Shaping a nanobody against a Pseudomonas glutathione S-transferase

A proline at the start of a helix marks this site on a Pseudomonas glutathione S-transferase, offering its nonpolar ring beside loops with exposed backbone groups. All structures and binding changes described here are computed, and none has been confirmed by measurement.

Target sequence: MDQWIDWQATDLNKSWGYAFMSLVRHSVAHQDPDALAAGCRQWNRHMEILDRQLDATGAYVSGSEFSLADIPIGLSVNRWFETPLSHPDFPAVKAYYERLSERPGYRLHGRNGTP

Starting nanobody: QVQLVESGGGLVQAGGSLRLSCAVSGRISSINAMGWFRQAPGKEREFVAGILFVADVTYVADSAKGRFTISRDNAKNSVYLQMDSLKPEDTALYYCAAKTSRKILNPMIEDEYDYWGQGTQVTVSS

Predicted structure:
Amino acid sequence: MDQWIDWQATDLNKSWGYAFMSLVRHSVAHQDPDALAAGCRQWNRHMEILDRQLDATGAYVSGSEFSLADIPIGLSVNRWFETPLSHPDFPAVKAYYERLSERPGYRLHGRNGTP
Amino acid sequence: QVQLVESGGGLVQAGGSLRLSCAVSGRISSINAMGWFRQAPGKEREFVAGILFVADVTYVADSAKGRFTISRDNAKNSVYLQMDSLKPEDTALYYCAAKTSRKILNPMIEDEYDYWGQGTQVTVSS
Repeated sequence: MDQWIDWQATDLNKSWGYAFMSLVRHSVAHQDPDALAAGCRQWNRHMEILDRQLDATGAYVSGSEFSLADIPIGLSVNRWFETPLSHPDFPAVKAYYERLSERPGYRLHGRNGTP
Repeated sequence: QVQLVESGGGLVQAGGSLRLSCAVSGRISSINAMGWFRQAPGKEREFVAGILFVADVTYVADSAKGRFTISRDNAKNSVYLQMDSLKPEDTALYYCAAKTSRKILNPMIEDEYDYWGQGTQVTVSS
């Protein structure tokens, strides 16, 4: 079982919801500034976890080769870059984003200019 | 109770740069977001850029993306609009606006802003 697919489906996905609904959808249910600040901090904490993993592998989330885990994680990376929260400098995540962008499917479906 | 004074406008050649400033005074601690809007002759006022003070979130209109940057300096109680690669289409009266409600606004909606400056003219010649 790929622990990174599970981590994305649970921990990462739970971290971005409030900030996305507030900053992108402008949801009336997501207008609390304290909840927004907490959501942004949690999202960035999870992206830092991803940055450390990508720094350790040097390439893709599970190792040197692209795997099924990189599909949902790649989509999550695009959402993070395209959502207007403060983006700390995560150099391994940035390198990963550029590496994925060399793949035609990612340019078409992942990094398409939308969150 | 909040006063906004824009400065930094003027005449500039296409391709040039300007930096607009919005000085804030009064009950500054009540401000939760600020934005820049512009109105060209004969057109409706439109959103240019905004900043939410919580989490330092910034927005830039599609027409200005990659060319304009909004920032703030808490020590000077000021918000700035750095405008690079200016085009004649950027010619307009530029307004600074502020919101004091605790709720997170949609920064692109001008009706959500409570206070407005008098505007500063930007003219971009070809």

Residues are numbered sequentially along each chain, not by an antibody scheme. The binder meets the target through its CDR2 and CDR3 loops.

1. L52N/Y59L alters the binder's CDR2, where Leu52 grazes target Leu23, while Tyr59 hydrogen-bonds to the Leu23 backbone and rests against target His26 and Pro84. Is this mutant a worse binder than the starting design? Prediction: Yes, it binds far worse. No reliable bound arrangement emerges. Leucine lacks tyrosine's ring and hydroxyl, a plausible cause, although the polar Asn52 may contribute.

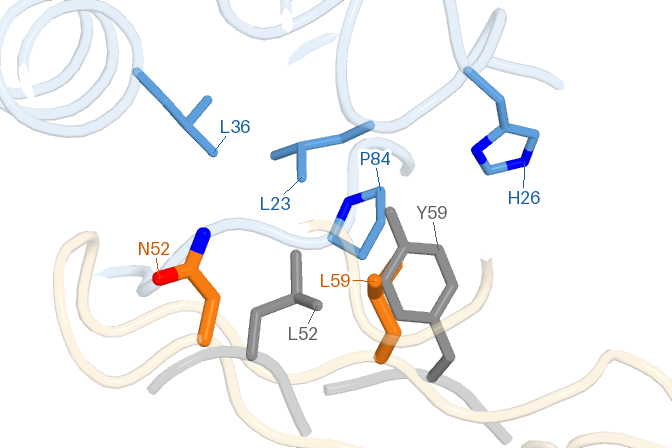
L52N/Y59L is shown with old side chains in gray, new ones in orange, and target Leu23, His26, Leu36 and Pro84 in blue. These views use one predicted model apiece and draw its polar contacts as dashes; the text counts only contacts that most of the models share.

2. I104Q/N106R changes CDR3. Binder Ile104 lies against target Gln31, Pro33 and Leu36 and shares a backbone-to-backbone hydrogen bond with Gln31, while binder Asn106 leans on target His26. Does the pair weaken binding? Prediction: Yes, severely. The mutant cannot be placed with confidence. Polar glutamine may suit the nonpolar patch poorly, or arginine may be too long beside His26.

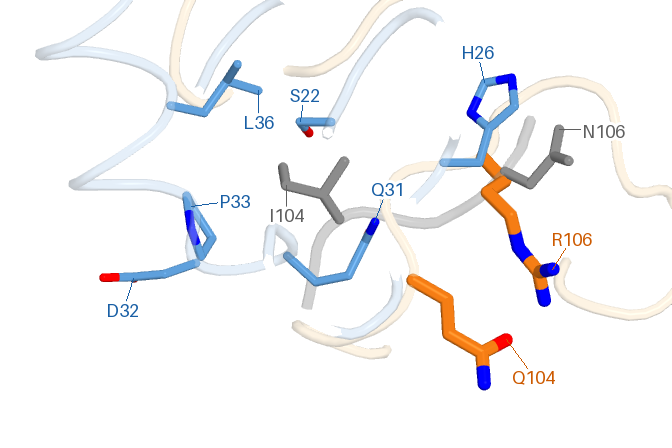
I104Q/N106R is shown near target His26, Gln31, Pro33 and Leu36.

3. I104V trims a carbon from the binder isoleucine that sits on target Gln31, Pro33 and Leu36. Is the binder improved? Prediction: It appears not; binding worsens. Val104 only brushes Gln31, and binder Lys103 loses its contact there. Neighboring Leu105 takes over the backbone hydrogen bond and the packing against Pro33 and Leu36, suggesting that the loop shifts to cover the patch without fully compensating.

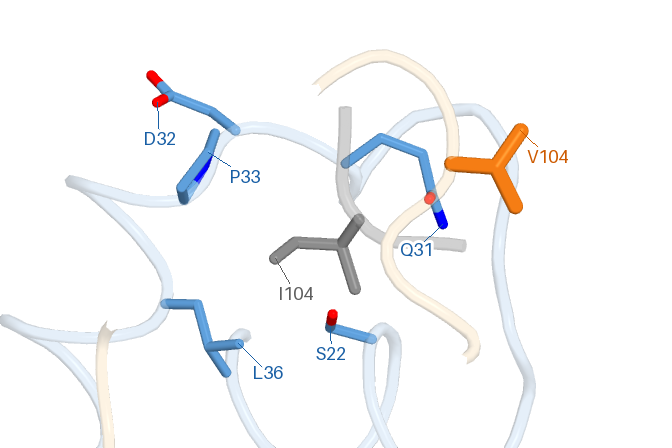
I104V is shown with target Gln31, Pro33 and Leu36.

4. I104L/N106E replaces the binder's Ile104, which covers target Gln31, Pro33 and Leu36, and its Asn106, which meets target His26. Will the target be bound less tightly? Prediction: Yes, much less tightly. There is no dependable model of the complex. Leucine branches differently from isoleucine, and glutamate adds length and charge, so either could spoil the fit.

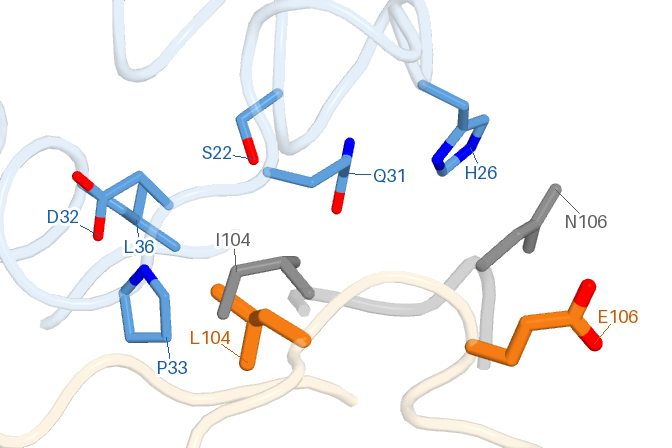
I104L/N106E appears beside target His26, Gln31, Pro33 and Leu36.

5. V57M/P107L involves both binder loops. Val57 in CDR2 contacts target Leu23 and Pro84, and Pro107 in CDR3 skims target His26. Is this mutant a worse binder than the best design so far? Prediction: Yes, it binds much worse. Its position on the target is uncertain. Methionine may crowd the site, or losing proline may loosen CDR3, and the two effects cannot be separated.

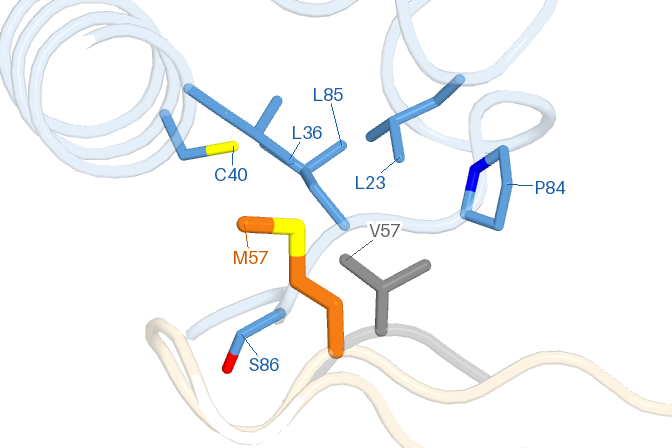
V57M is shown among target Leu23, Leu36, Cys40 and Pro84.

6. V54A shrinks a CDR2 valine that rests on Pro33 and Ala37 of the target helix. Does it weaken binding? Prediction: No, binding looks unaffected. Ala54 still meets Pro33, and binder Ala55 picks up the Ala37 contact, which probably offsets the smaller side chain. The substitution is not kept, and the starting design remains the best so far.

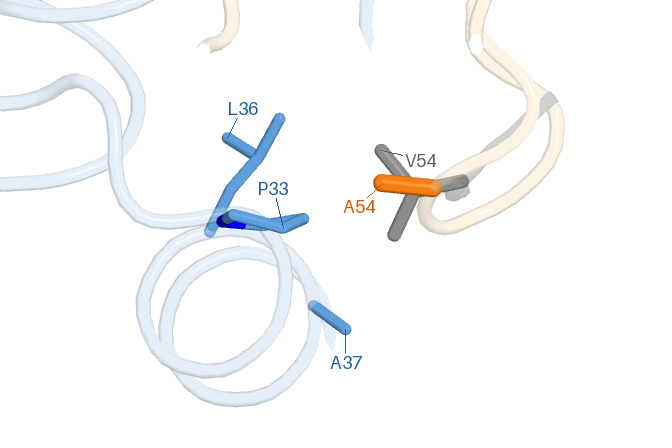
V54A appears with target Pro33, Leu36 and Ala37.

7. N106S shortens the CDR3 asparagine that lies against target His26. Is the binder improved? Prediction: It appears not; binding worsens sharply. No convincing complex is found. Since serine is also polar, polarity alone seems insufficient here, and the reach and flat shape of asparagine's amide may matter against the histidine ring.

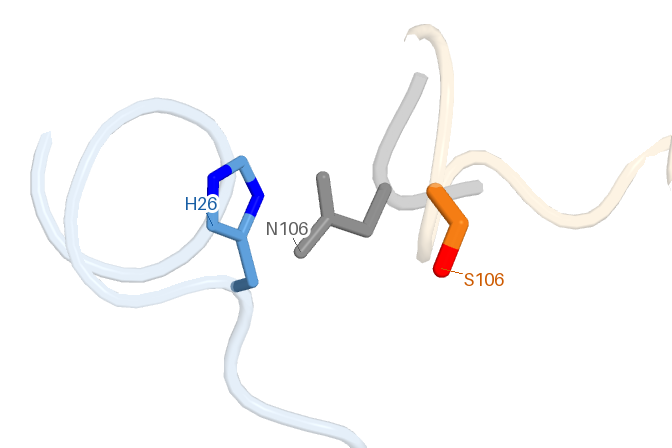
N106S is shown beside target His26.

8. V57N/T58H changes adjacent CDR2 residues. Val57 sits against target Leu23 and Pro84, and Thr58 has only a glancing contact with Pro84. Will the target be bound less tightly? Prediction: No, more tightly. Asn57 retains the Leu23 contact and hydrogen-bonds to the Pro84 backbone, while His58 stays at the fringe. An amide can engage exposed backbone as valine's side chain cannot, which may explain the gain, but neither substitution is tested alone. Both are carried forward.

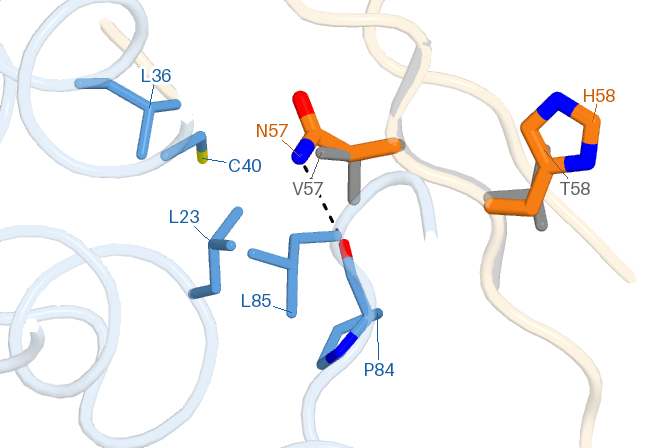
V57N/T58H appears with target Leu23, Cys40, Pro84 and Leu85.

9. A55P/R102Y is made on this updated binder, in which Ala55 of CDR2 contacts target Cys40 and Arg102 of CDR3 lightly touches target Gln31 and Pro33. Is the mutant a worse binder than the best design so far? Prediction: Yes, by a wide margin. No trustworthy placement results. Proline could distort the CDR2 backbone, while tyrosine removes a positive charge that pairs with target Asp34 in the starting model. Either might be responsible.

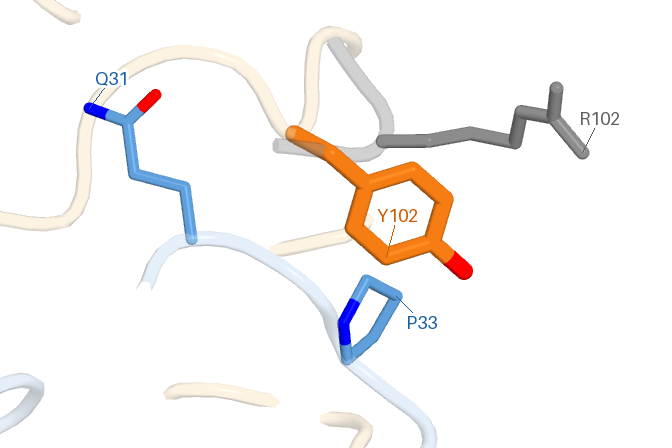
R102Y is laid onto the earlier design's pose, near target Gln31 and Pro33.

10. Y59W enlarges the CDR2 tyrosine that contacts target Leu23, His26 and Pro84 and hydrogen-bonds to the Leu23 backbone. Does it weaken binding? Prediction: Yes, it does. Trp59 still lies against Leu23 and Pro84, but the hydrogen bond and the His26 contact are gone. An aromatic ring seems to do only part of the job, with tyrosine's shape and hydroxyl supplying the rest.

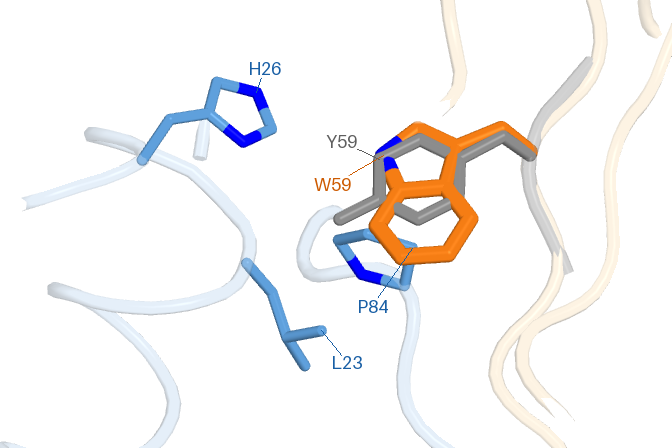
Y59W is shown with target Leu23, His26 and Pro84.

11. L105T puts a smaller, polar residue in place of a CDR3 leucine that just reaches target His26. Is the binder improved? Prediction: It appears so. Thr105 only grazes target His26 and Gln31, while binder Arg102 now settles against target Pro33. Threonine's own contacts do not explain the gain, so it may act through the shape of the loop. L105T joins V57N/T58H in the best design so far.

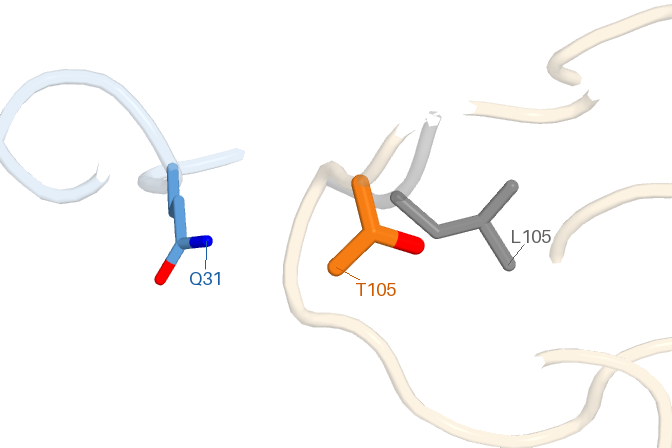
L105T appears beside target Gln31.

12. I104R brings a long, charged side chain to the CDR3 position that covers target Gln31, Pro33 and Leu36 and bonds to the Gln31 backbone. Will the target be bound less tightly? Prediction: Yes, far less tightly. The mutant has no well-defined binding mode. Arginine is probably too large and too costly to bury against proline and leucine.

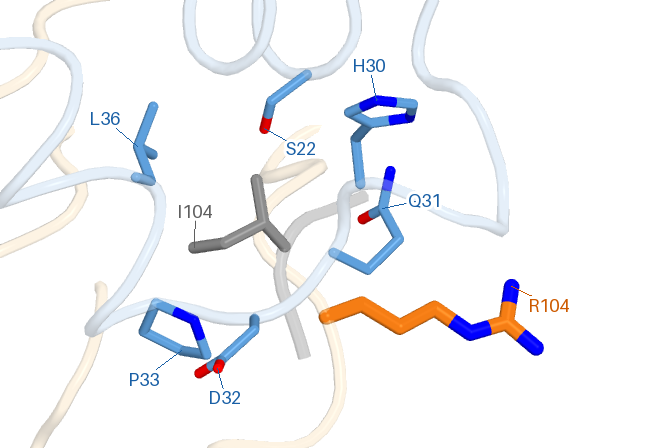
I104R is shown among target His30, Gln31, Asp32, Pro33 and Leu36.

13. V54L lengthens the CDR2 valine resting on target Pro33. Is this mutant a worse binder than the best design so far? Prediction: Yes, it binds far worse. Its contacts cannot be assigned reliably. Given that alanine is tolerated in the starting design, the likely problem is a lack of room against the target helix.

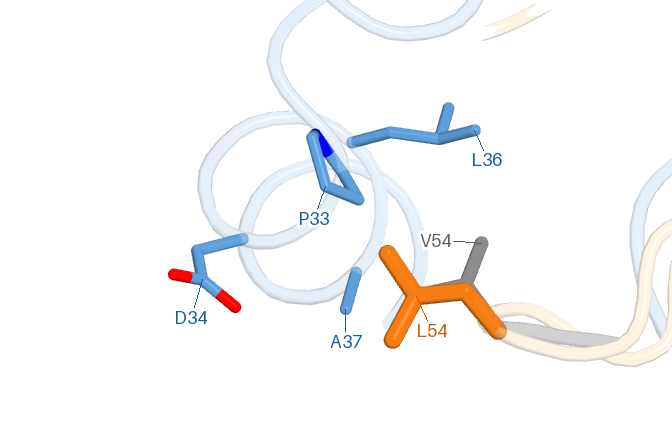
V54L is overlaid on the earlier design's pose, with target Pro33, Asp34, Leu36 and Ala37.

14. V54I/N57L replaces binder Val54, which meets target Pro33, and binder Asn57, which contacts target Leu23 and hydrogen-bonds to the Pro84 backbone. Does the pair weaken binding? Prediction: Yes, greatly. No credible complex emerges. Isoleucine may crowd the helix, and leucine's side chain cannot make the hydrogen bond, but the share due to each is unknown.

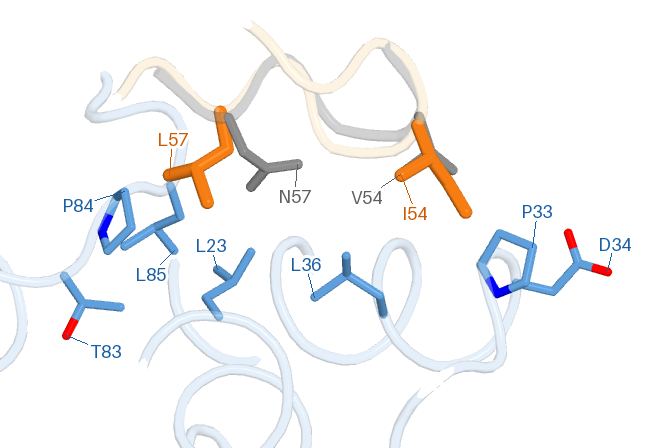
V54I/N57L is laid onto the earlier design's pose, near target Leu23, Pro33, Leu36 and Pro84.

15. H58T/N106R restores threonine where binder His58 brushes target Pro84, and replaces binder Asn106 against target His26. Is the binder improved? Prediction: It appears not; binding becomes much worse. The bound arrangement is unresolved. Arginine is the likelier cause, since every mutant that loses Asn106 fares badly, though the reversal at position 58 may also count.

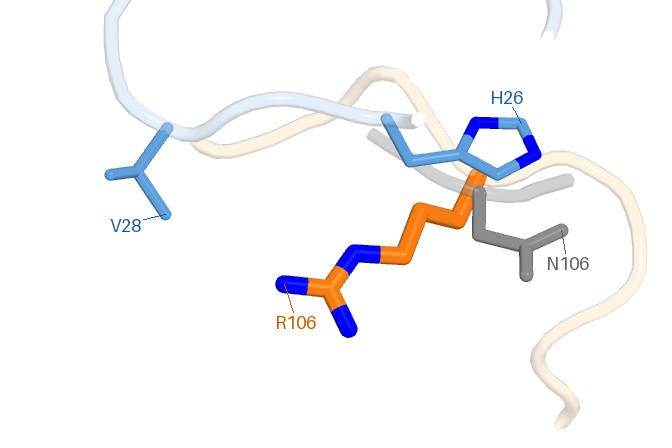
N106R is overlaid on the earlier design's pose, beside target His26 and Val28.

The best design overall carries V57N/T58H/L105T. It is predicted to bind far better than the starting nanobody, and its modelled interface is moderately confident.

Final nanobody: QVQLVESGGGLVQAGGSLRLSCAVSGRISSINAMGWFRQAPGKEREFVAGILFVADNHYVADSAKGRFTISRDNAKNSVYLQMDSLKPEDTALYYCAAKTSRKITNPMIEDEYDYWGQGTQVTVSS

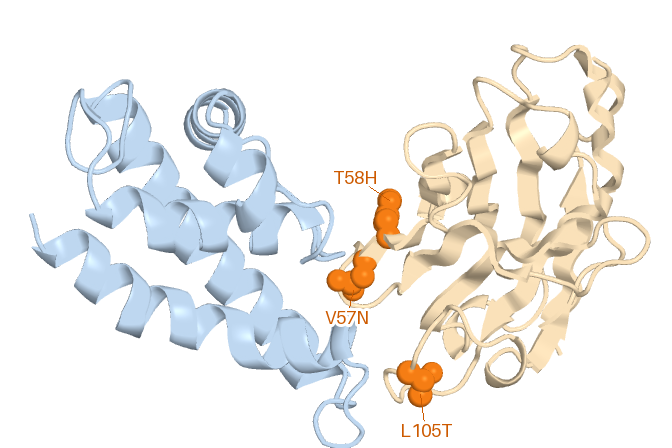
The whole final complex is shown with the target in pale blue, the binder in pale orange, and side chains that differ from the start as orange spheres.

What does this target want from a binder? The predictions favor closely fitted packing combined with hydrogen bonds to the target's backbone. In CDR2, that means tyrosine at position 59, bonding to target Leu23 and lying against His26 and Pro84, and asparagine at 57, bonding to target Pro84, with His58 alongside. Small nonpolar residues suit the spots facing the helix: valine or alanine at binder position 54 against target Pro33, and the original alanine at 55 against target Cys40.

In CDR3, the predictions favor isoleucine at 104, covering target Pro33 and Leu36 while its backbone pairs with that of Gln31, and asparagine at 106 against target His26. Threonine is preferred to leucine at 105 despite little direct contact. Binder Arg102 rests on target Pro33 and forms a salt bridge with Asp34 in the final model, though its contribution is never isolated.

The clearest changes to avoid, as modelled, are valine or arginine at binder position 104, serine at 106, tryptophan at 59 and leucine at 54. Several of these look conservative, but at this site a single carbon added or removed can be enough to weaken predicted binding.